Client: My starting design is a nanobody against the hydrogenase maturation protease of Consotaella salsifontis. How does it sit?

Target: MSGSDVAAHEVRGRDLGSGLAQLIIGVGNRFRGDDAAGPLVGEALAARGFEVEEHAGEGASLMELWRGRSHVVLIDATRSGAAPGTIIRFDAALQSVPTGIFHYSTHEFSVAEAIETARLLDWLPNSLRVFGIEGAAWDYGAPVSAPVAAAVERLANEIADLLAADTGPR

Starting nanobody: QVQLVESGGGLVQPGGSLRLSCAASGFTFSNYAMNWYRQVPGQGLEWVTSILPGGITFYADSVKGRFTVSRDNPKSTVSLQMNSLKPEDTGVYYCMAVNLDPSYPDHWGQGTQVTVSS

Backbone model:
């Protein structure tokens, strides 16, 4: 077989990159302004063939969703006082993920709590990267703000590069 | 049977423009995200742009502001308007379709050559 022929036809984002081993989770509520940030990053990546799930952020179901995955990327909105559109990055293998900065729903067991519980139970994926996009507008029905929309595109590109291990096209 | 057929490639001088087209058949075009990839000589494929079924677009940093992707669902076509072309844009441009439901397979075109040279 010719290397050039194989390379020209081998890019299949879902098929080439151990798709069952990788999962991207976009956490948020599409109807609450900048809380759509996670889902929108997810959608940009899904369009390129990555395996993506949208999730509301409840912790027990979140741990069940990543069960059996070795490489997980999680994206959520933050509300920390940083400038809107700021991208915050955590590697859960190397550090605790702070509670209280992710956009909080009405439940008390969510993203950061799920990650720390999974750490104690030895249920974390081998790799769990957590990204936050700082939001500004949270009202029901509000559009995504301009700085957050720009951050969505930048972060989607960053995550695609991060996850590209062997991306010959096909 | 599925086909994606690219056209509109050619030789153009730096600063020039080209418009690529991709004609799709054999699948429900309006359900698919459409992508352009390019293969630069001696390098792997590079993602260029995506357009979602509903029309939202995303671009690689290297082409943003110079390239515009669009789709025409009734005609089952996706187009790439390439302006302010640079020698670095030289490559084979592939159209690629992804269903957001992962149970459906991806589809690839055969490519069209773009050469930007004096």
């Amino acid at each position: 077989m010719s290397g050039s022929d194989v390379a020209a036809h081998e890019v299949r984002g879902r098929d080439l990159g151990s798709g069952l081993a990788q999962l991207i989770i976009g956490v948020g509520n599409r109807f609450r302004g900048d809380d759509a940030a996670g889902p929108l990053v997810g959608e940009a990546l899904a369009a390129r063939g990555f395996e993506v799930e949208e999730h509301a952020g409840e912790g027990a179901s979140l741990m069940e969703l990543w069960r059996g995955r070795s490489h997980v990327v999680l994206i959520d909105a933050t509300r920390s006082g940083a400038a809107p559109g700021t991208i915050i990055r955590f590697d859960a293998a190397l550090q605790s993920v702070p509670t209280g900065i992710f956009h909080y729903s009405t439940h008390e067991f969510s993203v950061a709590e799920a990650i720390e519980t999974a750490r104690l139970l030895d249920w974390l994926p081998n790799s769990l990267r957590v990204f936050g996009i700082e939001g500004a507008a949270w009202d029901y029905g509000a559009p995504v703000s301009a700085p957050v929309a720009a951050a969505v595109e930048r972060l989607a590109n960053e995550i695609a590069d991060l996850l590209a291990a062997d991306t010959g096209p096909r | 049977q599925v086909q994606l057929v690219e056209s509109g490639g050619g030789l153009v001088q730096p600063g020039g423009s080209l418009r690529l087209s991709c004609a799709a058949s054999g699948f429900t075009f309006s359900n698919y995200a459409m992508n352009w990839y390019r293969q630069v000589p001696g390098q792997g494929l590079e993602w260029v742009t995506s357009i979602l079924p509903g029309g939202i677009t995303f671009y690689a940093d290297s082409v943003k502001g110079r390239f515009t992707v669009s789709r025409d669902n009734p005609k089952s076509t996706v187009s790439l308007q390439m302006n302010s072309l640079k020698p670095e844009d030289t490559g084979v441009y592939y159209c690629m379709a992804v269903n957001l439901d992962p149970s459906y397979p991806d589809h690839w075109g055969q490519g069209t050559q773009v050469t930007v040279s004096s």

Consultant: All structures here are computed, and each change in binding reflects how a prediction rates that variant's interface, with nothing measured. Numbering runs sequentially along each chain, without an antibody scheme.

The nanobody's Ala33, Leu52, Val98 and Leu100 gather around Ala47 in a target helix, and its Asn35 hydrogen-bonds to that alanine's backbone. In CDR2, Phe58 rests on target Ala44 and Glu153, while the Tyr59 backbone bonds to target Glu153 and Asn157. CDR3 reaches target Arg14, and framework residues touch target Val11 and Arg48. Each round is compared with the template, the best design so far.

Client: The first mutation is p.Leu52Tyr, in CDR2, where the leucine lies against target Glu43 and Ala47. What happens?

Consultant: Predicted binding is weaker. The nanobody adopts a different pose, with Tyr52 against target Ser80 and Ile101. The larger ring may not fit where the leucine sits.

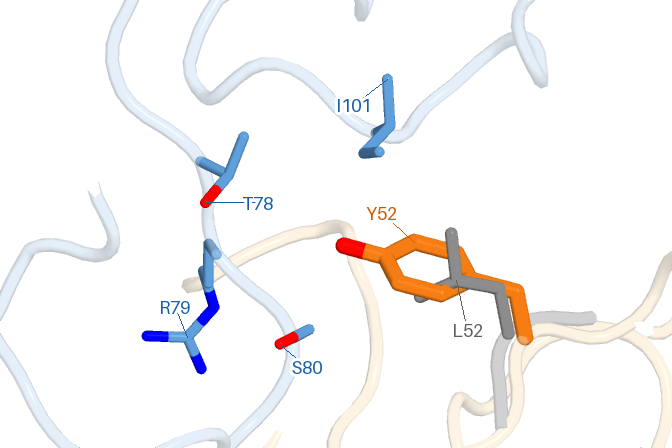
p.Leu52Tyr near target Ser80 and Ile101, with the old binder laid onto the new pose, the old side chain gray, the new one orange and target residues blue. Here and below, any dashes link polar atoms that lie close in one sampled model; the text follows the consensus of the predictions, so the two can differ.

Client: What about p.Ile56Leu? This CDR2 isoleucine has no consistent contact with the target.

Consultant: That is predicted to boost binding, and it becomes the template. Leu56 reaches target Leu40 and the pose shifts. Nanobody Phe58 gains target Val152 and Ala156, and framework Leu45 gains target Val6, although Leu52 leaves target Ala47 and Pro102 leaves target Arg14. Moving the side chain's branch outward probably lets it meet a hydrophobic patch.

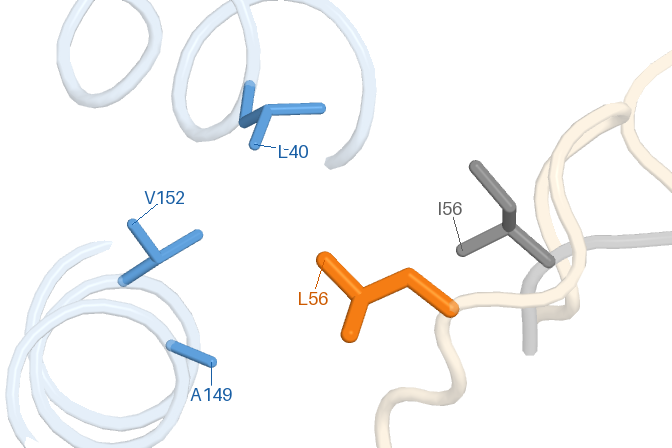
p.Ile56Leu with target Leu40, Ala149 and Val152.

Client: Next is p.Pro102Gly in CDR3. In this template, the proline has no lasting hold on the target.

Consultant: Here predicted binding weakens. Glycine makes no stable contact either, and the pose moves, separating nanobody Leu45 and Trp108 from target Val6, and Phe58 from target Ala156. Proline's rigid ring may help shape the loop.

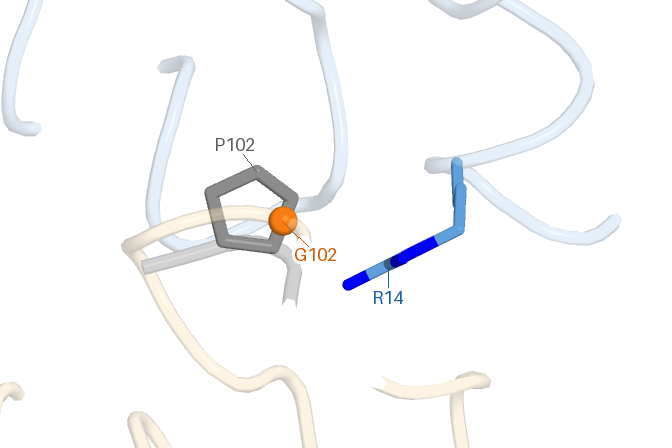
p.Pro102Gly with target Arg14.

Client: And p.Val98Leu, at a CDR3 valine that rests on target Ala47?

Consultant: It is predicted to diminish binding sharply, and no reliable pose emerges. Leucine is also hydrophobic but reaches farther, so it plausibly crowds the target helix.

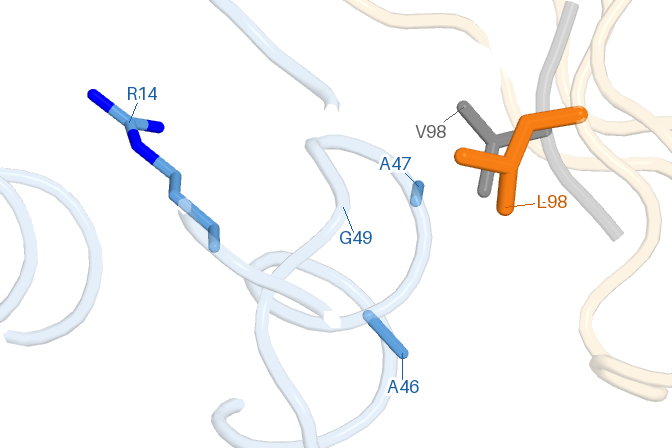
p.Val98Leu with target Arg14, Ala46, Ala47 and Gly49.

Client: How does p.Leu52Phe fare? The leucine currently touches target Glu43.

Consultant: Predicted binding is much weaker, with the nanobody's placement uncertain. Phenylalanine lacks tyrosine's hydroxyl, which suggests that the bulky, flat ring is a difficulty for both.

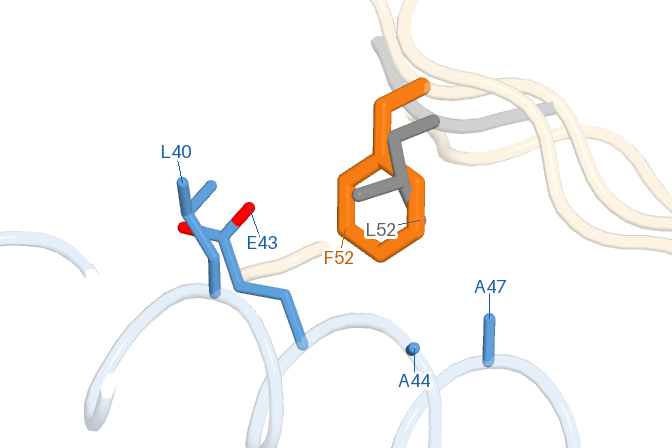
p.Leu52Phe with target Leu40, Glu43, Ala44 and Ala47.

Client: Take p.Phe58Ser. That CDR2 ring lies across target Ala44, Val152, Glu153 and Ala156.

Consultant: The mutation is predicted to diminish binding greatly, leaving no trustworthy pose. Phenylalanine spans a largely nonpolar surface between target helices, which a small polar serine probably cannot cover.

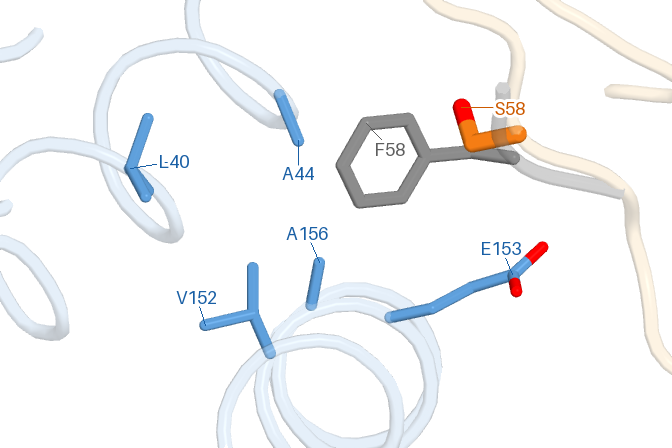
p.Phe58Ser with target Ala44, Val152, Glu153 and Ala156.

Client: In CDR1, Asn35 hydrogen-bonds to the backbone of target Ala47. What does p.Asn35Trp do?

Consultant: Predicted binding becomes far weaker, and the complex has no dependable arrangement. Tryptophan likely both forfeits the amide's bond and overfills the space beside the helix.

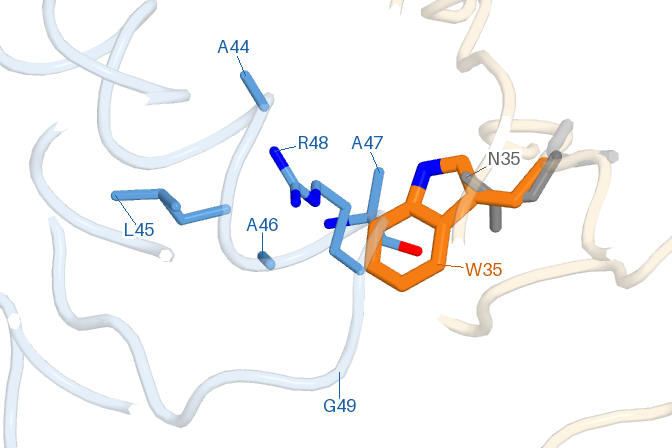
p.Asn35Trp laid onto the template's pose, with target Ala46, Ala47 and Arg48.

Client: Now p.Phe58Arg, replacing the same ring over target Ala44, Val152, Glu153 and Ala156.

Consultant: This is predicted to diminish binding severely, with no convincing pose. Arginine could in principle pair with target Glu153, but its result and serine's both suggest that this spot needs broad hydrophobic coverage.

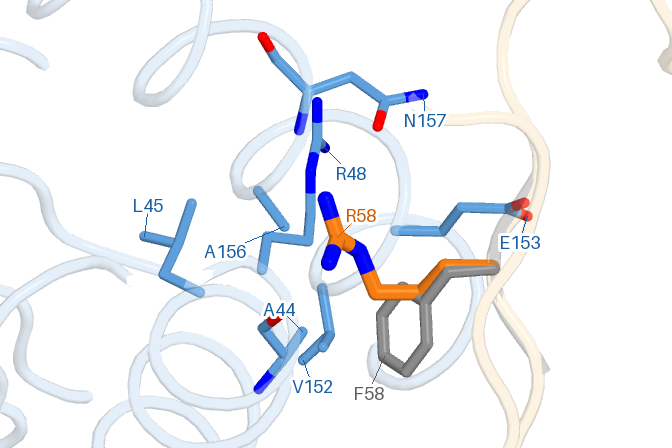
p.Phe58Arg laid onto the template's pose, with target Ala44, Val152, Glu153 and Ala156.

Client: What about p.Asn99Pro? In the template, this CDR3 asparagine makes no regular target contact.

Consultant: Predicted binding is weaker. Pro99 finds no firm contact, the pose shifts, and nanobody Leu45 loses target Val6. Proline may distort the loop, though the contacts don't establish that.

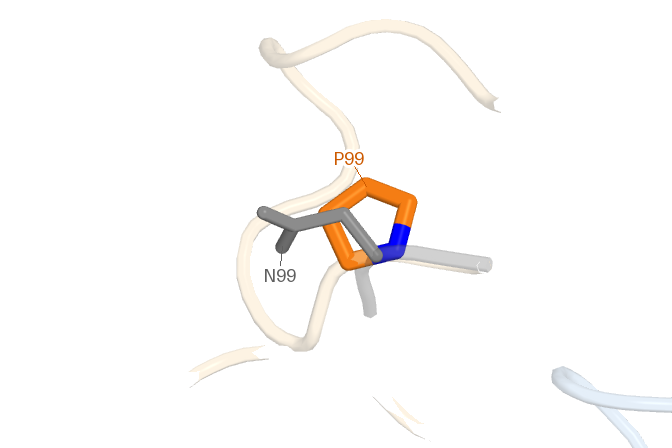
p.Asn99Pro, with no target residue close enough to draw.

Client: Then comes p.Leu52Tyr again, this time with Leu56 present and Leu52 touching target Glu43.

Consultant: Once more it is predicted to diminish binding. The nanobody docks differently, with Tyr52 against target Arg79, Ser80 and Ile101 and bonded to the Ile101 backbone. Those contacts apparently fail to make up for leaving the original pose.

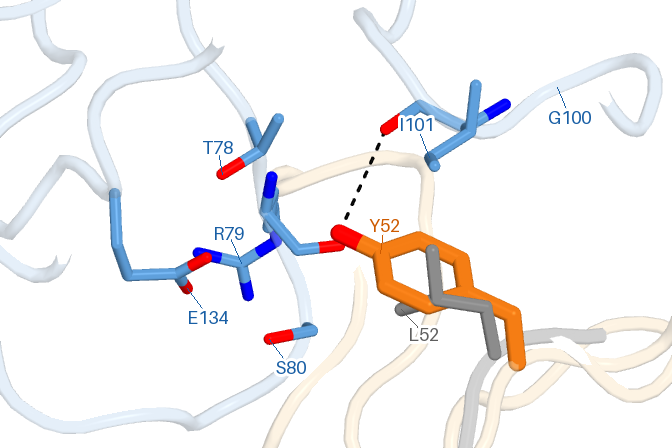
p.Leu52Tyr with target Arg79, Ser80 and Ile101, the old binder laid onto the new pose.

Client: And p.Thr57Ser, where the CDR2 threonine only grazes target Glu153?

Consultant: Predicted binding is essentially unchanged, so the template keeps Thr57. Serine brushes the same glutamate, while nanobody Leu45 and Trp108 lose target Val6. Threonine's methyl group seems to matter little, and those framework contacts may be dispensable.

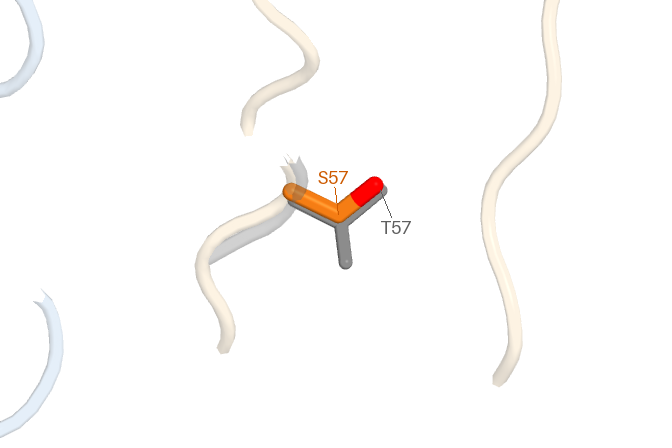
p.Thr57Ser, with no target residue close enough to draw.

Client: Next, p.Leu100Gly. This CDR3 leucine leans on target Glu43 and Ala46.

Consultant: Much weaker binding is predicted, and the pose is unresolved. Glycine removes the side chain covering that part of the helix and may also loosen the loop.

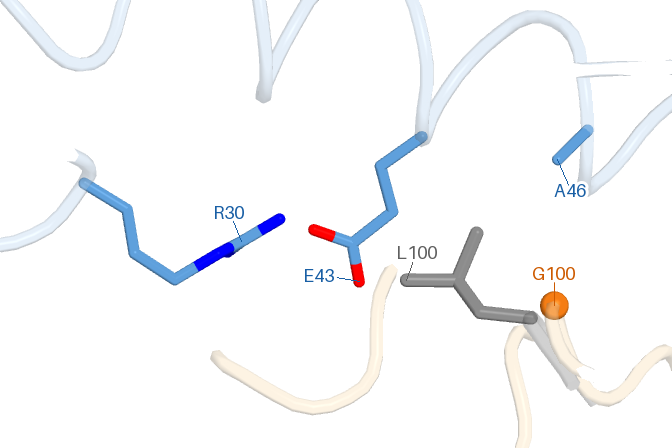
p.Leu100Gly laid onto the template's pose, with target Arg30, Glu43 and Ala46.

Client: What follows from p.Ser50Val? The CDR2 serine makes only glancing contact with target Ala47 and Arg48.

Consultant: Predicted binding is stronger, and Val50 joins Leu56 in the template. The valine settles against target Ala47. Nanobody Leu52 regains that alanine, Val98 adds target Gly49, and Lys64 rests against target Glu153, while Leu56 loses target Leu40 and Phe58 loses target Ala156. A compact nonpolar group probably suits the alanine's methyl better than a hydroxyl does.

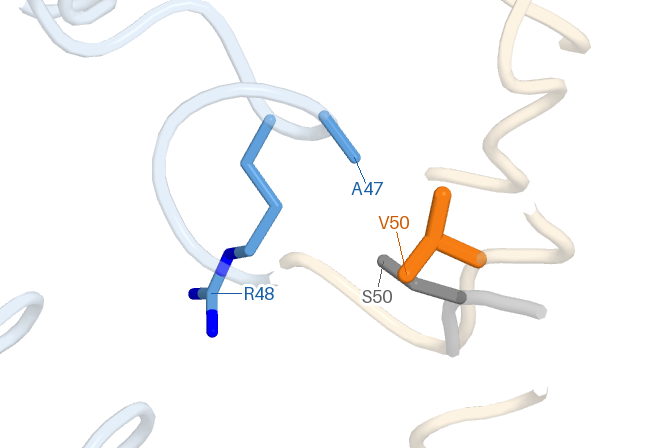
p.Ser50Val with target Ala47 and Arg48.

Client: On this template, Leu52 touches both target Glu43 and Ala47. How does p.Leu52Tyr do here?

Consultant: It is predicted to diminish binding steeply, now without any credible pose. Closer packing around target Ala47 may leave even less room for a ring.

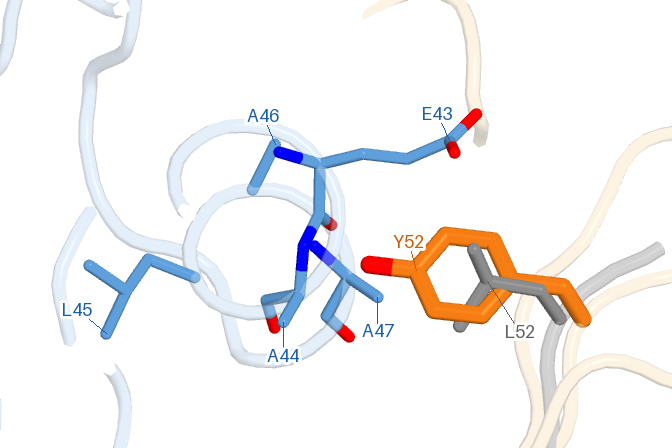
p.Leu52Tyr laid onto the template's pose, with target Glu43, Ala44 and Ala47.

Client: Consider p.Tyr59Arg in CDR2. The tyrosine bonds through its backbone to target Glu153 and Asn157.

Consultant: The mutation is predicted to boost binding and is carried forward with Val50 and Leu56. Arg59 keeps the backbone bonds, while its side chain lies along target Glu153 and forms a salt bridge with it. Nanobody Lys64 gives up its own contact and salt bridge there. The gain plausibly comes from one residue holding the glutamate by both backbone and charge.

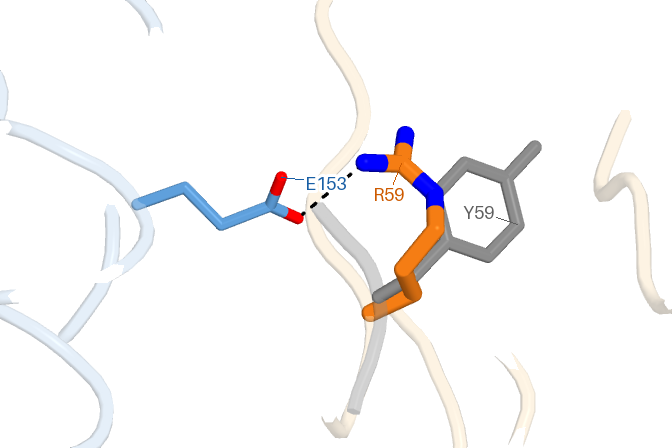
p.Tyr59Arg with target Glu153.

Client: What about p.Asn99Trp? In the current template, the asparagine's backbone bonds to target Arg14.

Consultant: Predicted binding is far weaker. Trp99 retains that bond, so the contacts don't explain the loss. Like proline, it may disturb the shape CDR3 takes with asparagine.

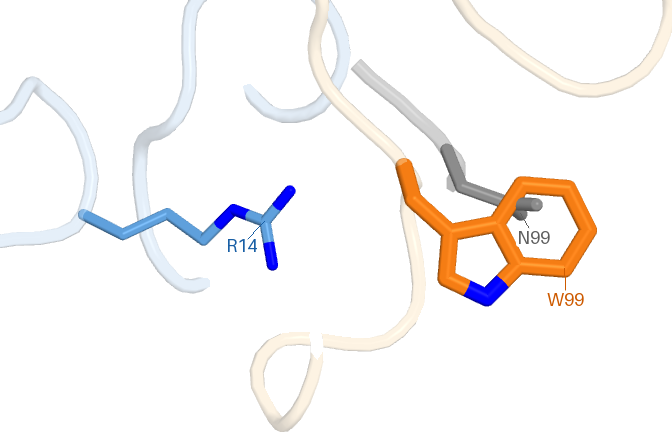
p.Asn99Trp with target Arg14.

Client: And p.Leu52Asp, at the leucine lying on target Glu43 and Ala47?

Consultant: That is predicted to diminish binding heavily, and no clear pose forms. Aspartate would put negative charge beside the glutamate and take nonpolar cover from the alanine. With the aromatic results, this suggests that position 52 needs both leucine's shape and its hydrophobicity.

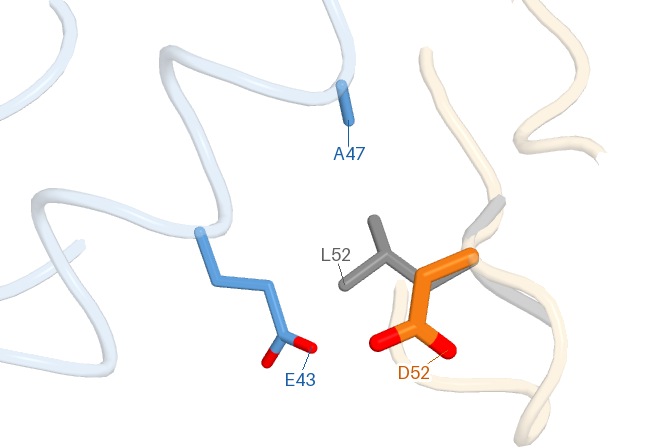
p.Leu52Asp laid onto the template's pose, with target Glu43 and Ala47.

Client: How about p.Pro102Leu? The proline now just skims target Arg14.

Consultant: Weaker binding is predicted. Leu102 has no persistent target contact, and the pose shifts. Since glycine also loses ground here, proline's restraint on the backbone is a likelier explanation than side-chain size.

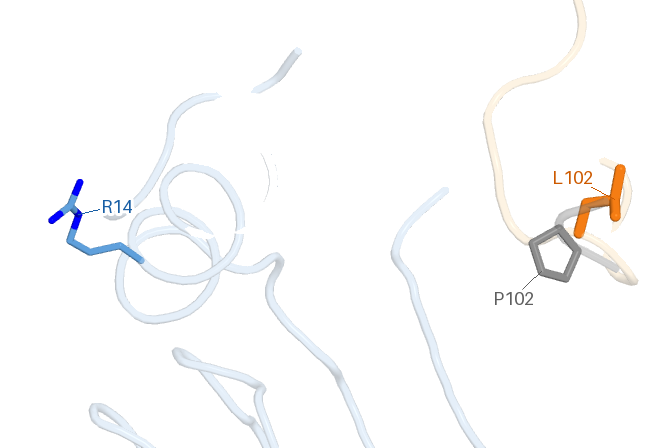
p.Pro102Leu with target Arg14.

Client: Which design comes out best overall?

Consultant: The one carrying p.Ser50Val/p.Ile56Leu/p.Tyr59Arg. Its predicted binding is much stronger than the starting design's, and its interface is modelled with confidence.

Final nanobody: QVQLVESGGGLVQPGGSLRLSCAASGFTFSNYAMNWYRQVPGQGLEWVTVILPGGLTFRADSVKGRFTVSRDNPKSTVSLQMNSLKPEDTGVYYCMAVNLDPSYPDHWGQGTQVTVSS

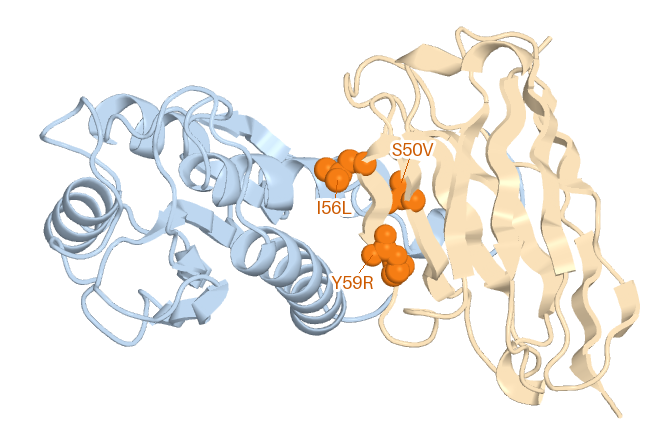
The whole final complex, with the target pale blue, the nanobody pale orange and the side chains that differ from the start as orange spheres.

Client: So what does this target want from a binder?

Consultant: The predictions favor a close, nonpolar fit around target Ala47, supplied by nanobody Ala33, Val50, Leu52, Val98 and Leu100, with Asn35 bonding to the target backbone. They also favor Phe58 covering target Ala44 and Val152, and Arg59 holding target Glu153 by charge and backbone while bonding to target Asn157.

At the edges, nanobody Trp47 rests on target Arg48, and target Arg14 is held by a salt bridge from Asp106 and the backbones of Asn99 and Tyr104. Asn99 and Pro102 are preferred over the replacements tried, perhaps for loop shape. Leucine is favored over isoleucine at 56, although its contact with target Leu40 does not persist, and 57 accepts threonine or serine.

The predictions argue against extra bulk at nanobody positions 35 and 98, aromatic rings or negative charge at 52, small polar or positive side chains at 58, and stripping the side chain from 100.